Mutations in an antibody Fv facing the putative acetyltransferase YjbC

The site considered here, on the putative acetyltransferase YjbC from Bacillota, poses a mixed chemical problem. Acidic residues (Asp109, Glu110, Glu120, Glu128 and Glu153) are interspersed with apolar ones (Ile108, Ile113, Leu116, Met126 and Leu154), and a few lysines lie close by. A binder must therefore answer negative charge in some places and cover greasy surface in others, without setting like charges against each other. All structures and outcomes described below were computed, and none was measured in the laboratory.

Target sequence: MQFKRITSKKDIYFDKLMEIYNYSFPEFERRTLNDQIEVLKNKNYKCTIVYEDNILIGIILYWEFENYKYIEHLAINKDFRGQSYGSKILKDFCSDNKIIILEIDPPIDEISIKRLNFYERLGFIMQEFDHIHPPYRKIYKGHKLKIMSFKRELLKKEYDKFNKFLEYEIMKYSECNN

The starting binder was an antibody Fv, numbered sequentially along each chain.

Starting sequence: VH: EVKLLESGPGLVQPSQTLSLTCTVSGFSYTARRPSWVRQPPGKGLEWIAAILSGGSTLYNSALKSRLSINRDTSKSQVFLKMNSLQTEDTAIYFCTRLNPVGIMEYWGPGTMVTVSS VL: DIQMTQSPPSLSASLGDKVTITCQASQDIILRLAWYQQKPGKAPRQLIRYAILSGLGTPSRFSGSGSGRDFSFSISNVASEDIASYYCLQTNKGWTFGAGTKLEIK

In the starting model, heavy-chain Arg32, Arg33 and Arg97 all formed salt bridges with target Glu153, while heavy-chain Pro100 and Val101 lay against Met126. Light-chain Leu31, Tyr50, Ile52 and Leu53 covered the helix around Ile113, and light-chain Arg49 paired with Glu120. This was the first parent sequence.

The first design carried the light-chain mutation L31M, in CDR-L1. It brought a large predicted gain and became the parent sequence. Leu31 had rested on target Asp109 and Ile113, and Met31 did the same. Elsewhere, heavy-chain Pro100 picked up Glu153 and light-chain Tyr50 picked up Pro107. Both side chains are apolar and similar in size, so the contacts do not account for so large an effect.

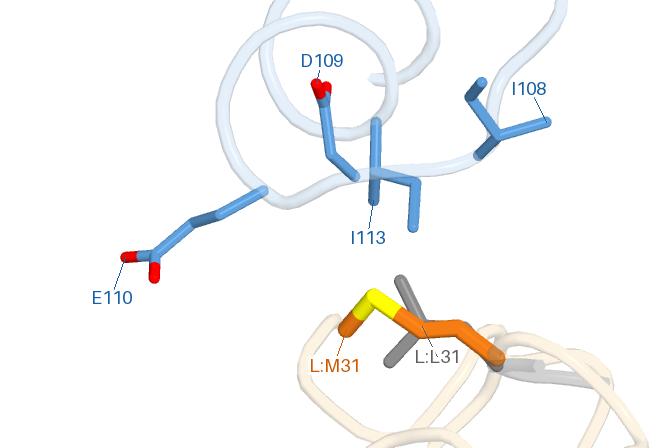
Light-chain L31M, with the old side chain in gray, the new one in orange and target residues Ile108, Asp109, Glu110 and Ile113 in blue. Dashes in these pictures mark polar contacts in a single prediction; some don't hold up in repeat predictions, and the text doesn't count them.

Next came the heavy-chain mutation Y29L, in CDR-H1. A predicted loss followed, and the parent sequence was kept. Tyr29 had lain against target Glu153; Leu29 held no lasting contact, and the binder settled differently on the target. Heavy-chain Arg33 exchanged its salt bridge with Glu153 for one with Glu128, and Pro100 lost Ile125 and Glu153. Leucine lacks the aromatic ring and hydroxyl of tyrosine, which may have made it a poorer neighbor for a charged residue.

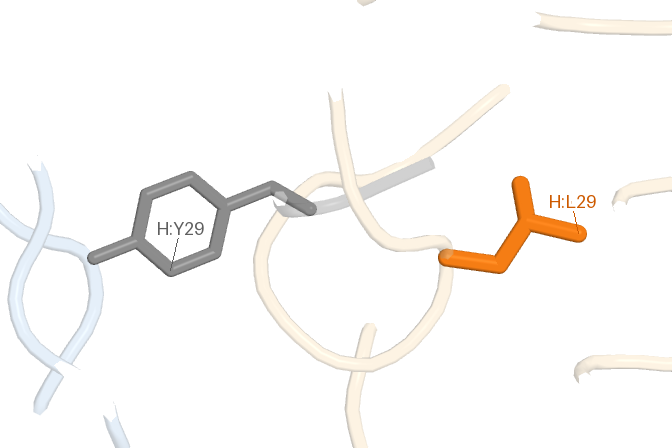
Heavy-chain Y29L, with the old binder laid onto the new pose; no target residue is close enough to be drawn.

The same heavy-chain position was then given the mutation Y29S. There was no predicted change worth the name, and the parent sequence stayed in place. Ser29 also lost the contact with target Glu153, yet at no clear cost. That contact therefore seems dispensable by itself, and the poorer result with leucine may owe more to the altered pose.

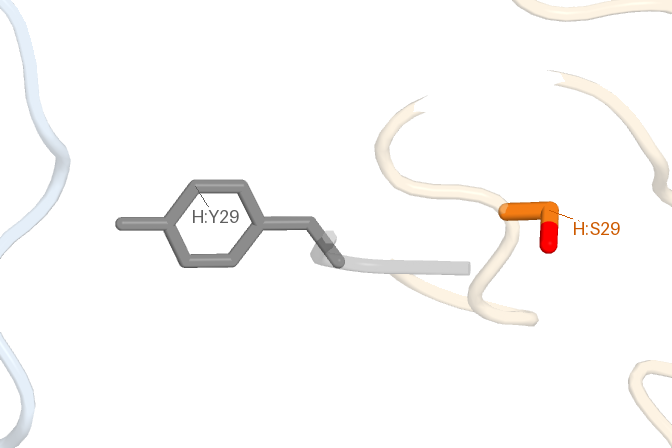
Heavy-chain Y29S, with the old binder laid onto the new pose; no target residue is close enough to be drawn.

Another design tested the heavy-chain mutation P100R, in CDR-H3. The predicted loss was large, and the mutation was not carried forward. Pro100 had sat against target Ile125 and Glu153; with Arg100 the modelling gave no pose that could be trusted. Nearby Glu153 might have been expected to welcome a positive charge, but a long, charged chain was probably ill suited to a place filled by a compact, apolar one.

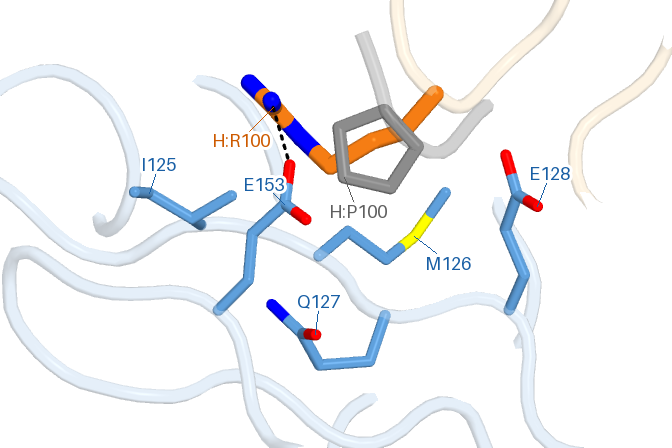
Heavy-chain P100R, with target residues Ile125, Met126, Gln127, Glu128 and Glu153.

In CDR-L2, the light-chain mutation L53F gave a predicted loss, leaving the parent sequence unchanged. Leu53 had covered target Ile113 and Asn117, whereas Phe53 met Lys114 and Asn117. The pose moved as well: heavy-chain Pro100 lost Ile125 and Glu153, and light-chain Met31 exchanged Asp109 for Glu110. The larger aromatic ring was probably too bulky to keep leucine's place beside Ile113.

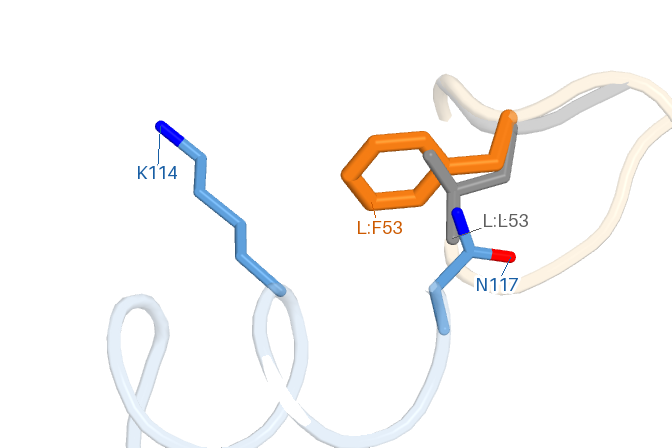
Light-chain L53F, with the old binder laid onto the new pose and target residues Lys114 and Asn117.

The light-chain mutation L53E was tried at the same position. Here the predicted loss was large, and the parent sequence again stood. Leucine's contacts with target Ile113 and Asn117 gave way to a model too uncertain to interpret. Glutamate places a negative charge where an apolar side chain had met an isoleucine, a likely reason for the failure.

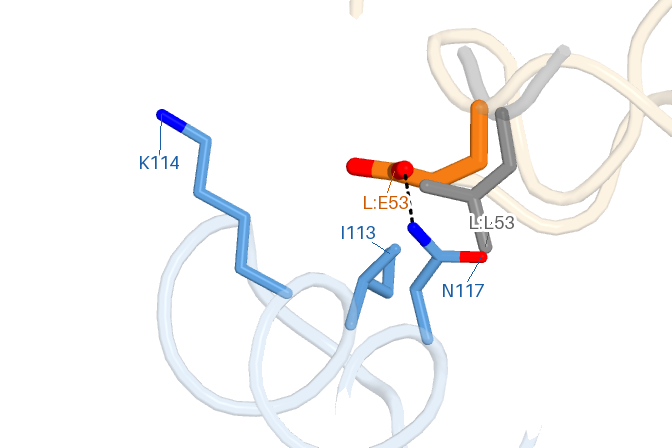
Light-chain L53E, with target residues Ile113, Lys114 and Asn117.

Two light-chain mutations, I30V in CDR-L1 and Y50L in CDR-L2, were then made together. The pair produced a predicted loss and was set aside. Val30 kept the contact of Ile30 with target Ile108, but Leu50 retained only Ile113 where Tyr50 had also reached Pro107 and Leu116. Leucine's smaller reach is a plausible cause, though the two mutations were not separated.

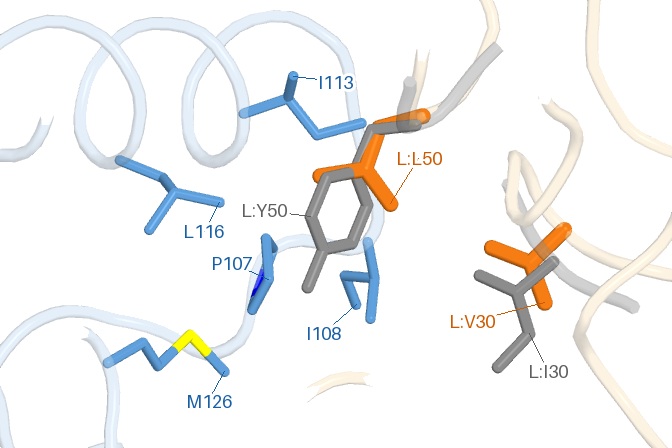
Light-chain Y50L and I30V, with target residues Pro107, Ile108, Ile113, Leu116 and Met126.

The light-chain mutation R32L, in CDR-L1, gave a predicted gain and entered the parent sequence. Arg32 had stood close to target Lys146, positive charge facing positive charge. Leu32 made only a marginal contact with Pro107, so relief from that repulsion probably mattered more than any new contact. Heavy-chain Arg32 also gained a salt bridge with Glu128, although Pro100 lost Ile125 and Glu153.

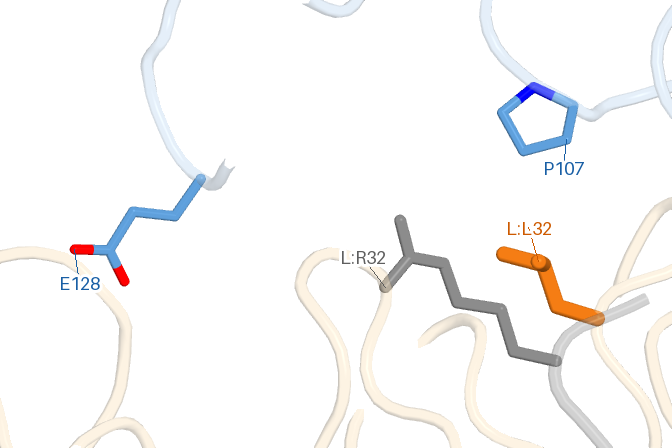
Light-chain R32L, with target residues Pro107 and Glu128.

A pair of heavy-chain mutations followed: A31L in CDR-H1 and V101M in CDR-H3. Together they yielded a predicted gain, and both were carried forward. Neither Ala31 nor Leu31 held a lasting contact with the target, while Met101 touched Pro107 and Met126 just as Val101 had. The contacts do not explain the improvement, nor can it be assigned to either mutation.

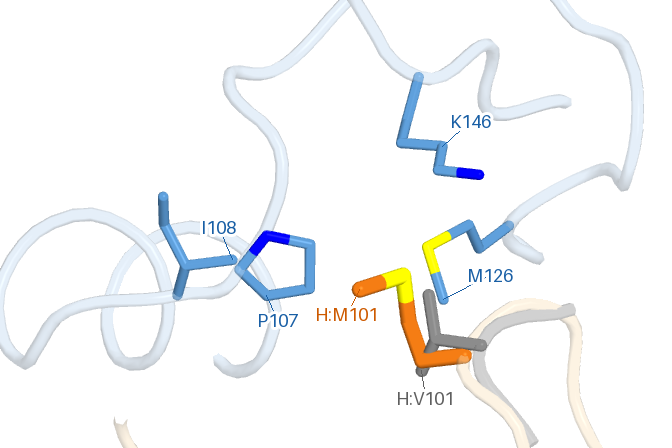
Heavy-chain V101M, with target residues Pro107, Ile108, Met126 and Lys146.

Heavy-chain Y29L was now repeated in the new parent sequence. This time the prediction was essentially level, and Tyr29 was retained. Tyr29 no longer had a lasting target contact to lose, and Leu29 made none. Around it, heavy-chain Leu31 gained Leu155, while Arg97 lost its salt bridge with Glu153. The cost of leucine at this position thus appears to depend on the surrounding sequence.

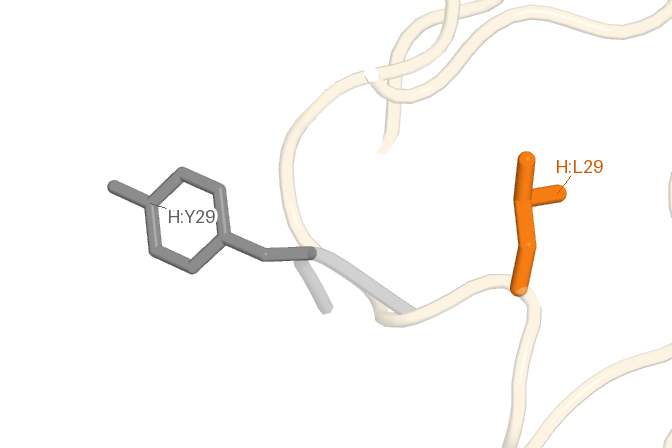
Heavy-chain Y29L in the later parent sequence, with the old binder laid onto the new pose; no target residue is close enough to be drawn.

Light-chain Tyr50 was revisited with the mutation Y50H. The result was a large predicted loss, and the parent sequence was kept. His50 still touched target Ile113 and Leu116 but gave up Pro107. Histidine is smaller and more polar than tyrosine, which probably suits this apolar patch less well. New polar contacts elsewhere, including a salt bridge from heavy-chain Arg33 to Glu153, did not make up for it.

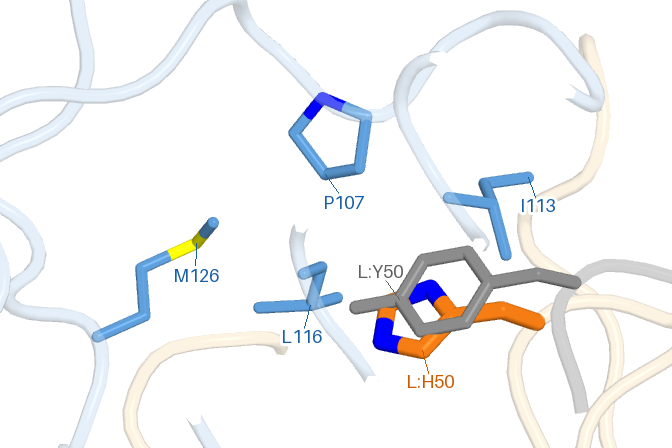
Light-chain Y50H, with target residues Pro107, Ile113, Leu116 and Met126.

Two heavy-chain mutations, R32I in CDR-H1 and R97N in CDR-H3, were combined in one design. A large predicted loss resulted, and neither was kept. Arg32 had formed salt bridges with target Glu128 and Glu153 and a hydrogen bond to the backbone of Leu154; Arg97 had paired with Glu153. Ile32 and Asn97 held no lasting contacts, and the pose shifted. Removing two positive charges from an acidic surface is the likely cause, but their shares cannot be separated here.

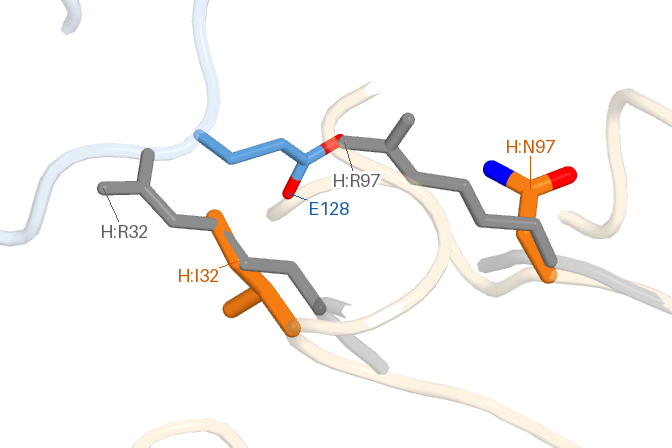
Heavy-chain R32I and R97N, with the old binder laid onto the new pose and target residue Glu128.

Heavy-chain S28A, in CDR-H1, was paired with light-chain L53F. The outcome was a large predicted loss, and the parent sequence remained. Ser28 had made only slight contact with target Glu153, and Ala28 made none that lasted. Phe53 again met Lys114 and Asn117 instead of Ile113 and Asn117, and heavy-chain Arg32 lost its salt bridge with Glu128. The earlier loss with Phe53 alone makes it a likely contributor, though the pair does not prove it.

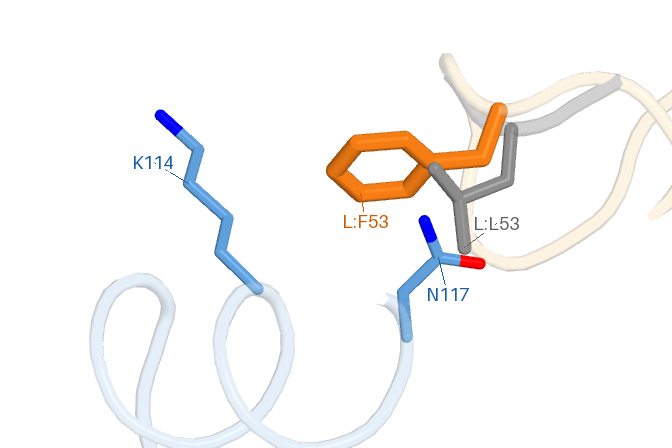
Light-chain L53F from the paired design, with the old binder laid onto the new pose and target residues Lys114 and Asn117.

The heavy-chain mutation R97Y changed CDR-H3 alone. It caused a large predicted loss and was not adopted. Arg97 had formed a salt bridge with target Glu153, and Tyr97 found no lasting contact. Heavy-chain Arg32 also lost its salt bridge with Glu128 and its hydrogen bond to the backbone of Leu154. Tyrosine is neutral and cannot replace arginine's charge, which probably explains the result.

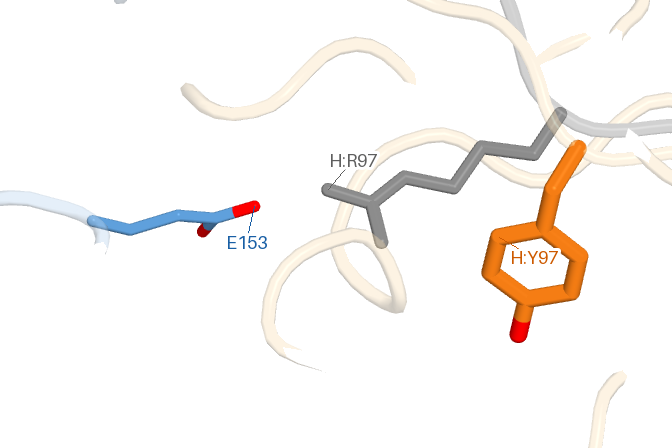
Heavy-chain R97Y, with target residue Glu153.

The best design overall was therefore the parent sequence carrying light-chain L31M and R32L with heavy-chain A31L and V101M. It showed a large predicted gain over the starting sequence, with a confidently modelled interface.

Final sequence: VH: EVKLLESGPGLVQPSQTLSLTCTVSGFSYTLRRPSWVRQPPGKGLEWIAAILSGGSTLYNSALKSRLSINRDTSKSQVFLKMNSLQTEDTAIYFCTRLNPMGIMEYWGPGTMVTVSS VL: DIQMTQSPPSLSASLGDKVTITCQASQDIIMLLAWYQQKPGKAPRQLIRYAILSGLGTPSRFSGSGSGRDFSFSISNVASEDIASYYCLQTNKGWTFGAGTKLEIK

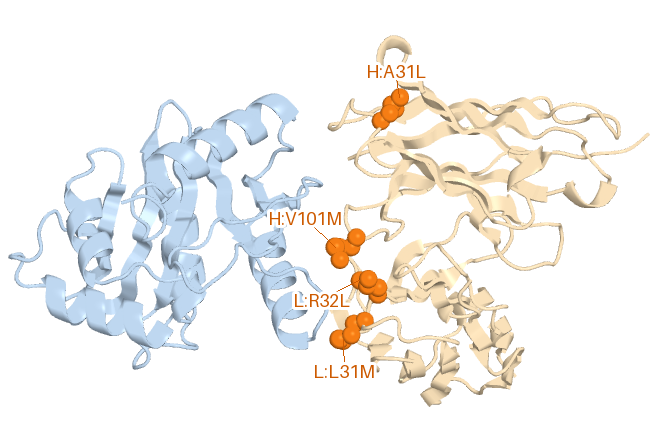
The whole final complex, with the target in pale blue, the binder in pale orange and the side chains that differ from the start as orange spheres.

Taken together, the predictions favor a binder with two kinds of surface. Toward target Glu128 and Glu153, the heavy chain needs positive charge: Arg97 has the clearest support, while Arg32 makes several contacts but was tested only alongside Arg97. Heavy-chain position 100 favors compact proline over arginine. Against the apolar patch around Pro107, Ile113 and Leu116, the light chain does best with Tyr50, Leu53 and Met31. Histidine at position 50 and phenylalanine or glutamate at position 53 are best avoided, and leucine at position 50 is suspect, having failed only in a pair. Near Lys146, a neutral residue at light-chain position 32 is preferred to arginine. Heavy-chain position 29 appears more tolerant, and the separate merits of heavy-chain Leu31 and Met101 remain unresolved.